A phenylalanine on a helix lined with leucine, isoleucine and glutamate is the landmark of this site. The target is a TrmB family transcriptional regulator from unclassified Thermoplasmata, possibly a single domain of it, and the binder is a 66-residue minibinder. All structures and outcomes here are computed predictions, untested by experiment.

Target: MGALFKSEAKARIYLFLSVRGGALAYEIAKATCLHPSTIREALSEMCRDGQLERKKIANTGVKGAKRAGRSPYNYSAVPIRNIIKRHVEELESQFRAAIKGRKQSKE

Starting binder: EDELKRRLKRLAERVPNPRIREKAYFLISLYELSRDNEEMREAAVEAMKIYAKELAEFIEAEKAAQ

Structure prediction before any mutation:
Amino acid sequence: MGALFKSEAKARIYLFLSVRGGALAYEIAKATCLHPSTIREALSEMCRDGQLERKKIANTGVKGAKRAGRSPYNYSAVPIRNIIKRHVEELESQFRAAIKGRKQSKE
Amino acid sequence: EDELKRRLKRLAERVPNPRIREKAYFLISLYELSRDNEEMREAAVEAMKIYAKELAEFIEAEKAAQ
Repeated sequence: MGALFKSEAKARIYLFLSVRGGALAYEIAKATCLHPSTIREALSEMCRDGQLERKKIANTGVKGAKRAGRSPYNYSAVPIRNIIKRHVEELESQFRAAIKGRKQSKE
Repeated sequence: EDELKRRLKRLAERVPNPRIREKAYFLISLYELSRDNEEMREAAVEAMKIYAKELAEFIEAEKAAQ
């Protein structure tokens, strides 16, 4: 149950959202059969890493009724071309920092 | 395609940074899980190509700097 299981869970989430076009956290948990804590952690990490994005859903139509409520976010899959662009930029940034740190200034 | 997956996995395992390895594993998992989704499979293959190329270049540059 190491890094590969975690990567598989994230890939399942991404695939579901890519097909669905977006979903709330509870819908994702139901579709993937993952524990709520696993879903919460994975969604947070995927948003941090630019694999997903989230938008707050506008609450409309509530009138005179008490609505039990999480503030819902709609999670959606970031297109793979944007994911890979960000990953490559991060890799290039690490490479540039490593090269700069090793080069000595010579005058 | 399976050759590309194996190459990306080998390249990722040579990198000490676990964040970089995790990103490679994410792409590999997308490839493996998208067998029945042609559009996603093609996107995953292209992404693996790009990342493997960049990762190989990064590894060679790190070696040259050391």

The binder's second helix runs past target Ala11, Tyr14 and His87, while its third follows target Ile84, Val88, Leu91 and Phe95. Each candidate edits the baseline, the best binder so far.

## Candidate 1

Following R19H+I20G, the binder is predicted to hold the target less tightly. In the binder's second helix, Arg19 forms a salt bridge with target Asp49 and Ile20 rests on target Leu91. Histidine only grazes target Gln94, and glycine makes no lasting contact. Losing a hydrophobic side chain for helix-weakening glycine is a plausible cost, though the edits are not separated.

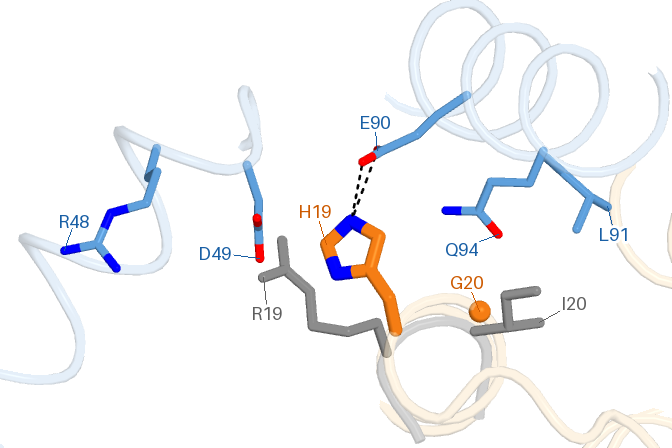
R19H+I20G near target Asp49, Leu91 and Gln94, with old side chains gray, new ones orange and target residues blue. In every panel, a dashed line is a polar contact in that particular model; only those that persist from model to model count as bonds in the text.

## Candidate 2

The F58H+A61R variant's predicted grip is tighter than before. On the binder's third helix, His58 keeps phenylalanine's contacts with target Leu91 and Phe95. Arg61 touches Phe95, as alanine did, and adds a salt bridge to target Glu92. Its long stem and charged tip suit an aromatic ring beside an acid, although either edit could contribute. Both enter the baseline.

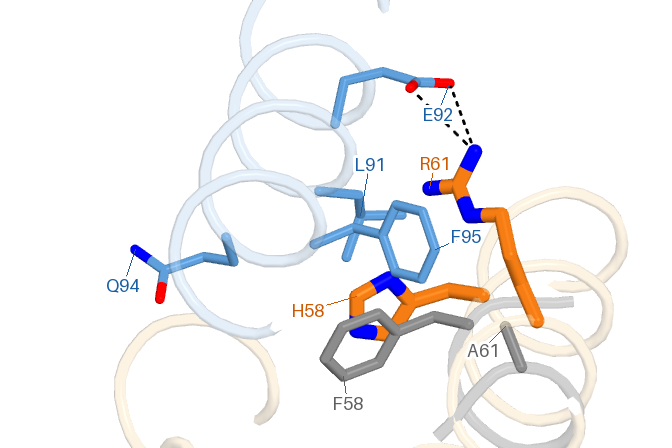
F58H+A61R beside target Leu91, Glu92 and Phe95.

## Candidate 3

Modelled binding after E62M is better than the baseline's. Binder Glu62 lies against target Phe95, and methionine extends that contact to target Ala98. A flexible, uncharged chain probably suits this nonpolar patch better than a carboxylate. Binder His58 also gains a hydrogen bond to the backbone of target Leu91. The edit is carried forward.

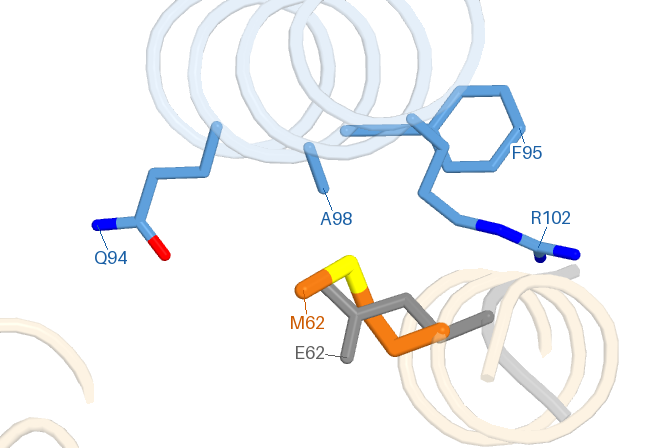
E62M beside target Phe95, Ala98 and Arg102.

## Candidate 4

In the K23L+R61K variant, the computed bond with the target is much weaker. Binder Lys23, on the second helix, touches target Asp49 and His87 and pairs with target Glu90, whereas leucine keeps only His87. Lys61 retains arginine's contacts with target Glu92 and Phe95, so the more visible loss is at position 23. The baseline stands.

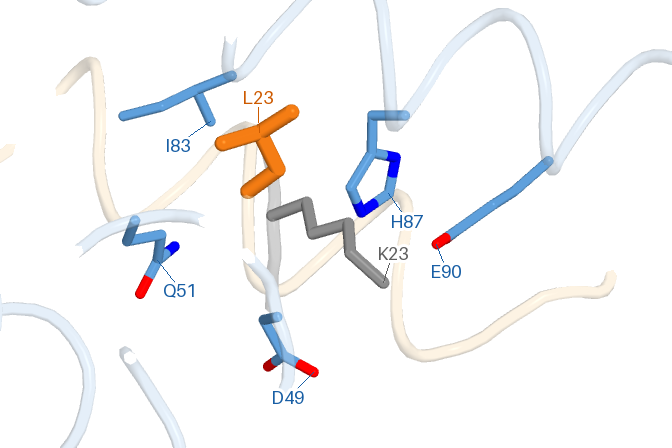
K23L near target Asp49, His87 and Glu90.

## Candidate 5

With S34N+R61P, the binder is expected to bind far less tightly. Binder residue 34 only brushes target Leu15 in either form. Pro61 gives up both the salt bridge to target Glu92 and the contact with target Phe95. Proline also lacks the backbone hydrogen a helix needs, making it the likelier culprit.

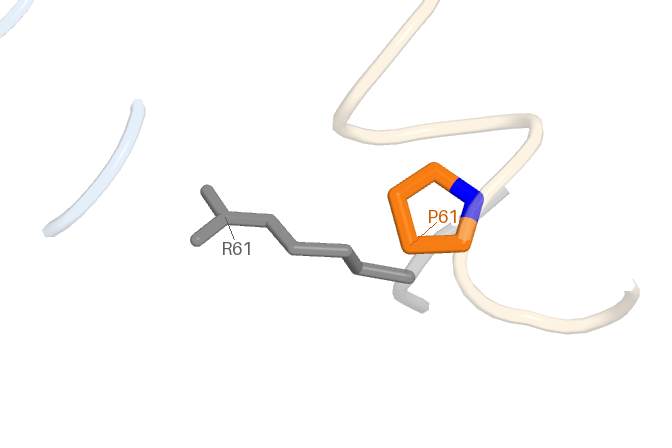
R61P, with the old binder laid onto the new pose and no target residue close enough to draw.

## Candidate 6

K23Y gives a looser predicted grip. The ring settles against target Ile83, Ile84 and His87, but lysine's contacts with target Asp49 and Glu90 disappear. Extra hydrophobic contact apparently cannot replace a positive charge between these acids.

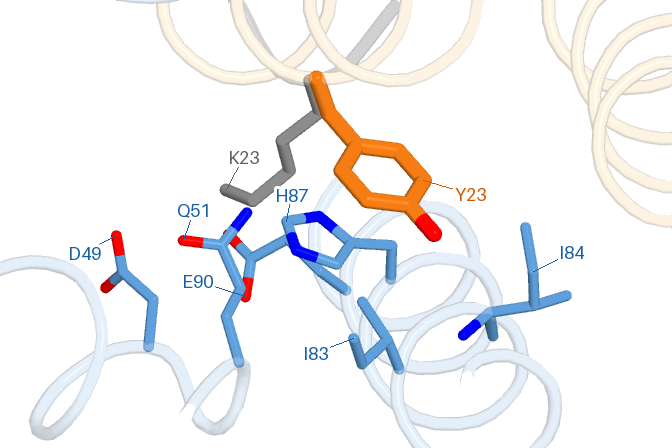
K23Y among target Asp49, Ile83, Ile84, His87 and Glu90.

## Candidate 7

Predicted binding after K23L is worse than the baseline's. Leucine again keeps target His87 and loses target Asp49 and Glu90, supporting a role for the charge. The drop is smaller than with K23L+R61K, which suggests that R61K carries a cost there that its own contacts do not explain.

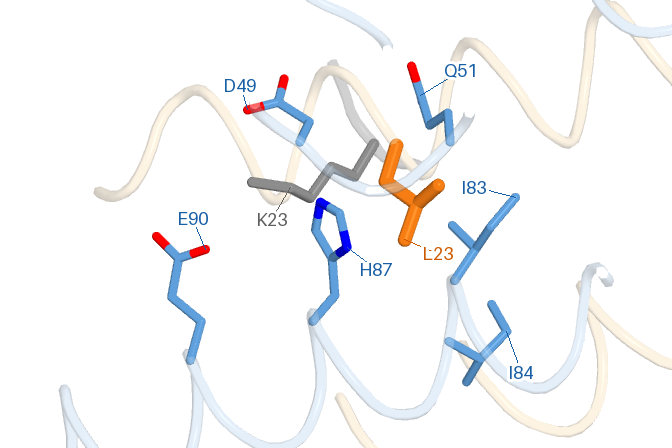
K23L near target Asp49, Ile84, His87 and Glu90.

## Candidate 8

In the L30A+A43L+Q66N variant, the modelled bond is weaker. Binder Leu30, on the second helix, fills the space against target Ala11, Tyr14, Leu15 and Ile80, while alanine only skims Ala11 and Leu15. Binder Leu43 makes firmer contact with Ile80, and the terminal residue stays marginal to target Arg102. Hollowing out position 30 probably outweighs the added packing.

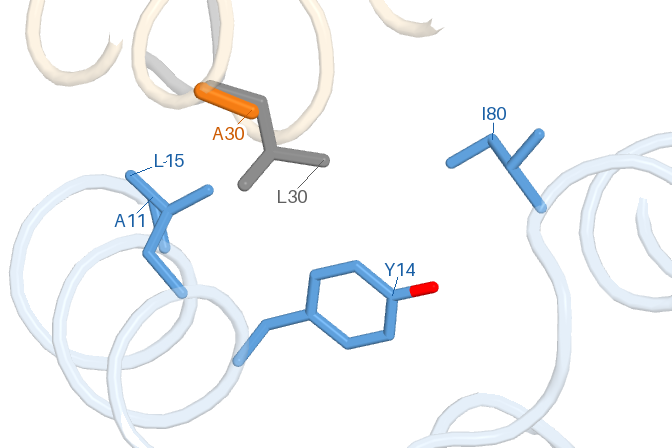
L30A facing target Ala11, Tyr14, Leu15 and Ile80.

## Candidate 9

Following A43E+E57R+A65L, the binder is predicted to bind more tightly. All three lie along the binder's third helix. Glu43 rests on target Ile80, which alanine hardly reached. Arg57 turns a position without stable contact into a salt bridge with target Glu92. Leu65 keeps the backbone hydrogen bond to target Arg102 and adds packing on target Phe95, Ala98 and Ile99. Charge pairing and hydrophobic coverage may both help, and the edits join the baseline together.

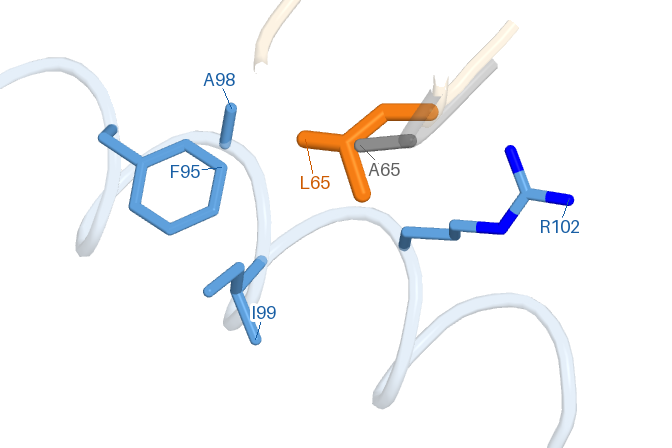
A65L beside target Phe95, Ala98, Ile99 and Arg102.

## Candidate 10

The N17L+R19F variant's computed grip is looser. Binder Asn17, in the loop before the second helix, hydrogen-bonds to target Gln94, and binder Arg19 pairs with target Asp49. Both replacements simply lean on Gln94, and binder Lys23 loses its salt bridge to target Glu90. Greasy side chains seem a poor match for this polar edge when introduced together.

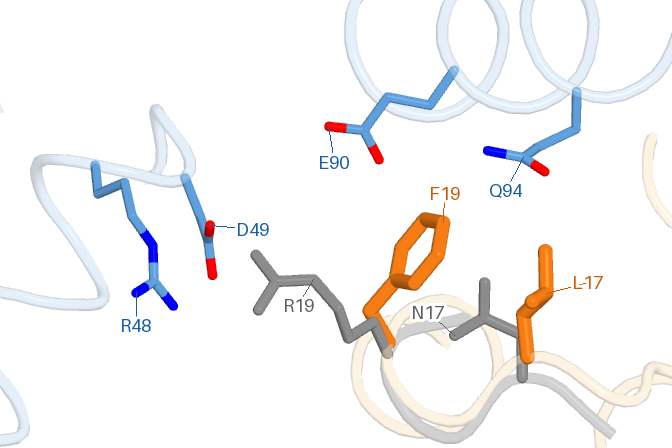
N17L+R19F near target Asp49, Glu90 and Gln94.

## Candidate 11

Binding after R19Q+R61V is predicted to fall below the baseline's. Binder Gln19 loses target Asp49 and finds no regular partner. Binder Val61 still touches target Phe95 but cannot pair with target Glu92, and its branched shape is less comfortable in a helix. Either edit could be responsible.

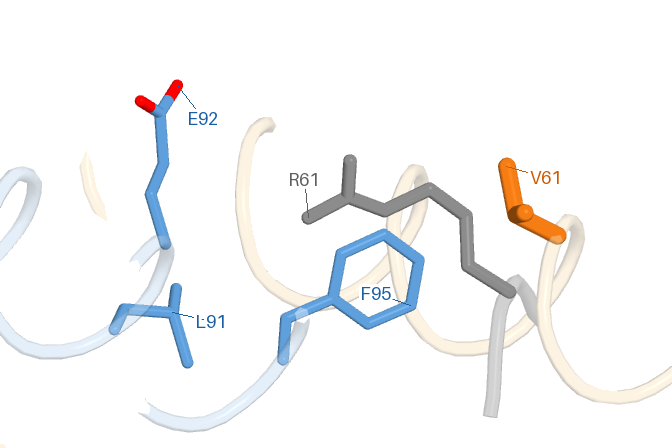
R61V beside target Leu91, Glu92 and Phe95.

## Candidate 12

In the R19H+F26L+R61K variant, the predicted bond is weaker. Binder Phe26, midway along the second helix, nests among target Lys10, Ala11, Tyr14, Met46, Gln51 and Ile83. The smaller leucine loses Tyr14, Met46 and Ile83, suggesting an underfilled pocket. Binder His19 and Lys61 also give up the salt bridges to target Asp49 and Glu92, so the cause may be shared.

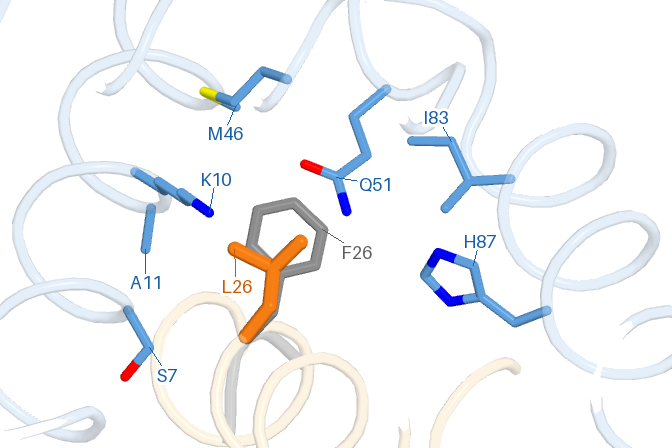
F26L among target Lys10, Ala11, Met46, Gln51 and Ile83.

## Candidate 13

With F26Y, the binder is expected to hold less tightly. Tyrosine retains target Lys10, Ala11, Tyr14 and Gln51 but loses target Met46 and Ile83, as leucine did. The added hydroxyl may keep the ring from seating against these nonpolar residues.

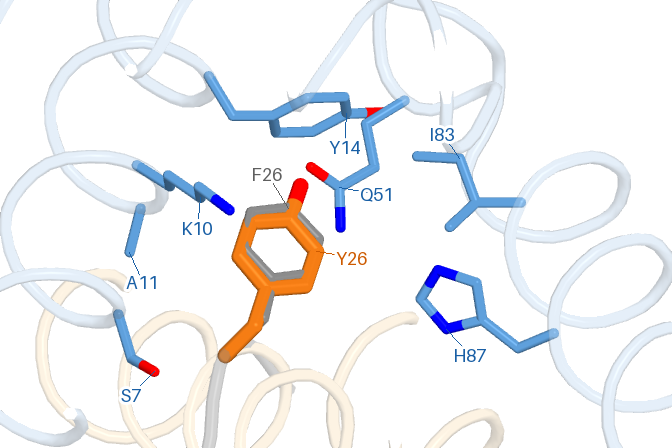
F26Y among target Lys10, Ala11, Tyr14, Gln51 and Ile83.

## Candidate 14

K23P+S29A+L33P leaves the modelled grip far looser, and the binder shifts position. Binder Pro23 loses the salt bridges to target Asp49 and Glu90, meeting target Ala3, Leu4 and His87 instead. Binder Pro33 abandons leucine's packing on target Ala11, Arg12 and Leu15, while residue 29 remains peripheral. Two prolines probably distort the second helix as well as removing contacts.

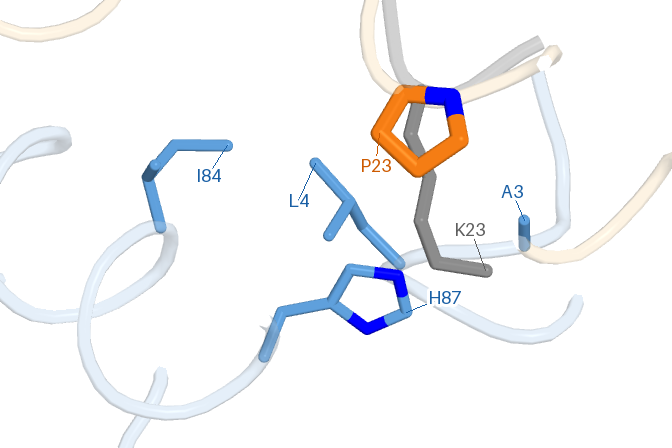
K23P near target Ala3, Leu4 and His87, with the old binder laid onto the new pose.

## Candidate 15

Computed binding after E22Q is on par with the baseline's. Binder Glu22, on the second helix, touches target Ala3 and makes a backbone hydrogen bond with target Ser7, but sits near the like charge of target Glu45. Glutamine removes that repulsion while keeping only glancing contacts, and the effects may cancel. The baseline keeps glutamate.

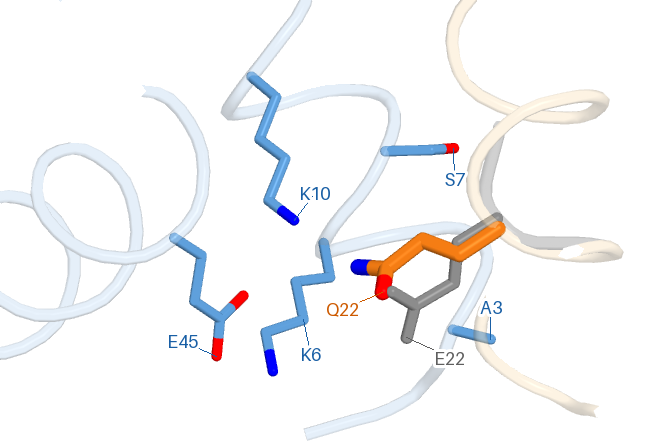
E22Q near target Ala3, Ser7 and Glu45.

## Candidate 16

In the E22L+A47R+E54D variant, the predicted bond is much weaker, and no reliable bound arrangement emerges. In the baseline, binder Glu22 contacts target Ala3 and Ser7, binder Ala47 grazes target Ile80 and Ile84, and binder Glu54 rests on target Val88. Arginine may be too large and charged for the space by those isoleucines, but there are no dependable new contacts to confirm this.

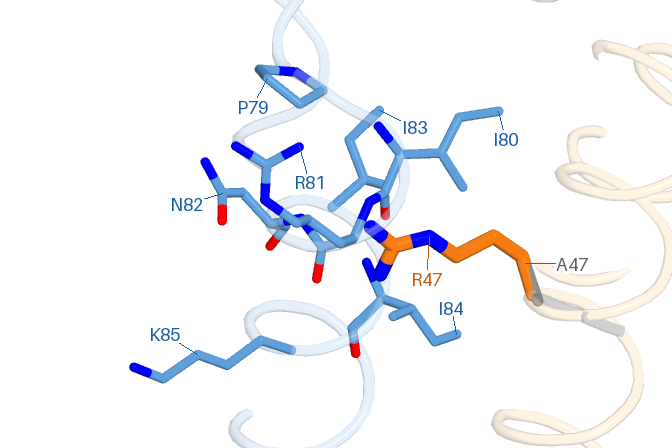
A47R near target Ile80, Ile83 and Ile84, with the variant laid onto the earlier design's pose.

## Candidate 17

Following R19L+Y25F+E43Q, the binder is predicted to bind about as tightly as the baseline. Binder Leu19 loses the salt bridge to target Asp49, Phe25 loses tyrosine's packing on target Ala3 and Leu4, and Gln43 loosens from target Ile80. These contacts appear dispensable. Arg19 also sits near the positive target Arg48, which may offset its salt bridge and points to the accompanying edits in earlier losses involving this position. The baseline is unchanged.

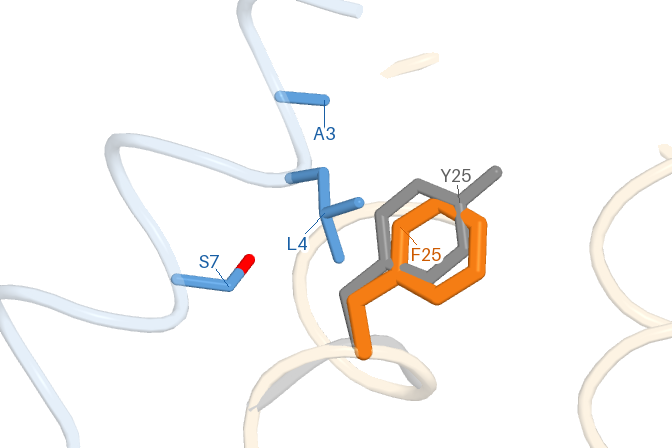
Y25F near target Ala3, Leu4 and Ser7.

## Candidate 18

The K23S+Y51F+E54H variant's expected grip is looser, and the binder sits differently. Binder Ser23 touches target Leu4 and hydrogen-bonds to target His87, but forfeits the salt bridges to target Asp49 and Glu90. On the binder's third helix, Phe51 adds contact with target Val88, and His54 adds target Leu91 while removing a like charge near target Glu92. The loss despite these gains fits the other replacements of Lys23.

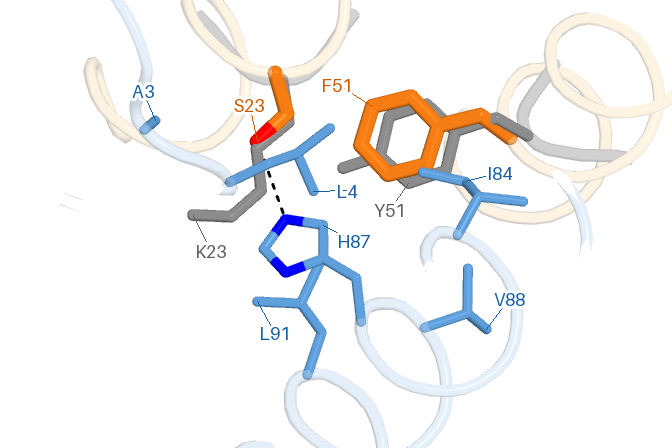
K23S+Y51F near target Leu4, His87, Val88 and Leu91, with the old binder laid onto the new pose.

## Candidate 19

Predicted binding after F26Y+M62F is worse than the baseline's. Binder Tyr26 again loses target Met46 and Ile83. Binder Phe62 keeps methionine's contacts with target Phe95 and Ala98 and adds target Gln94. F26Y is unfavorable alone, so this shows only that M62F does not rescue it.

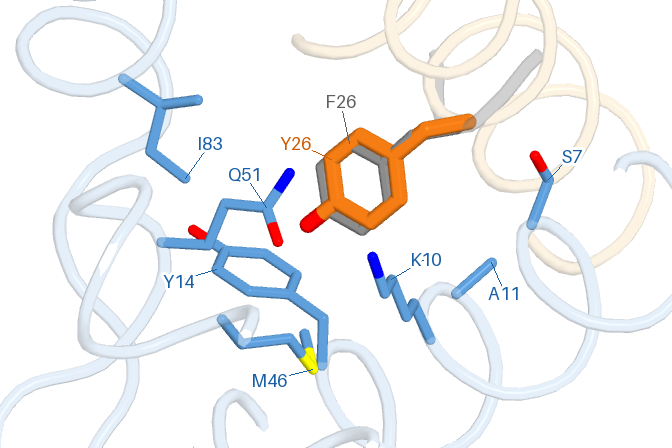
F26Y among target Tyr14, Met46, Gln51 and Ile83.

## The resulting design

The best design is candidate 9, which carries A43E+E57R+F58H+A61R+E62M+A65L. It is predicted to bind far better than the starting binder, with a confidently modelled interface.

Final binder: EDELKRRLKRLAERVPNPRIREKAYFLISLYELSRDNEEMREEAVEAMKIYAKELARHIERMKALQ

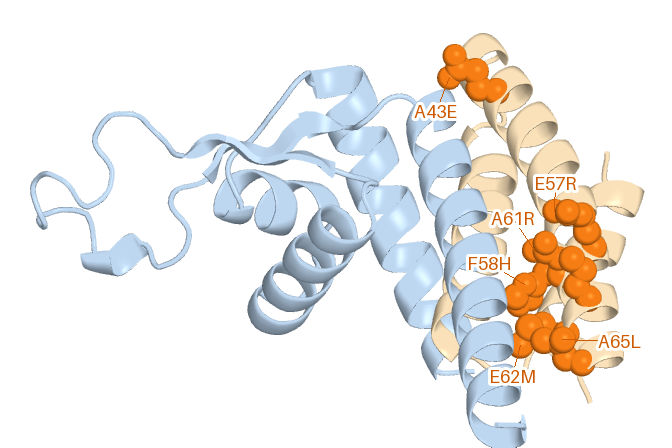
The final complex, with the target pale blue, the binder pale orange and side chains that differ from the start as orange spheres.

## What the target wants

The predictions favor nonpolar coverage of target Phe95, Ala98 and Ile99, with positive charge beside target Glu92. The binder's Met62 and Leu65 supply the first, and its Arg57 and Arg61 the second. Of these edits, only E62M shows its benefit in isolation.

On the binder's second helix, they favor lysine at 23, between target Asp49 and Glu90, and phenylalanine at 26, reaching target Met46 and Ile83. Less directly, they support leucines at binder positions 30 and 33 against target Ala11, Tyr14 and Leu15. Binder Ile20, Ile50, Tyr51 and Leu55 cover the strip from target Ile84 to Leu91, though none is tested alone. Binder positions 19, 22, 25 and 43 appear to tolerate some change.

The predictions argue against removing the charge at binder position 23, adding a hydroxyl at 26, shrinking the hydrophobic side chains at 20, 26 or 30, and placing proline in either contact helix. Replacing binder Arg61 or putting a bulky charge at 47 also looks risky, although that evidence comes from combined edits.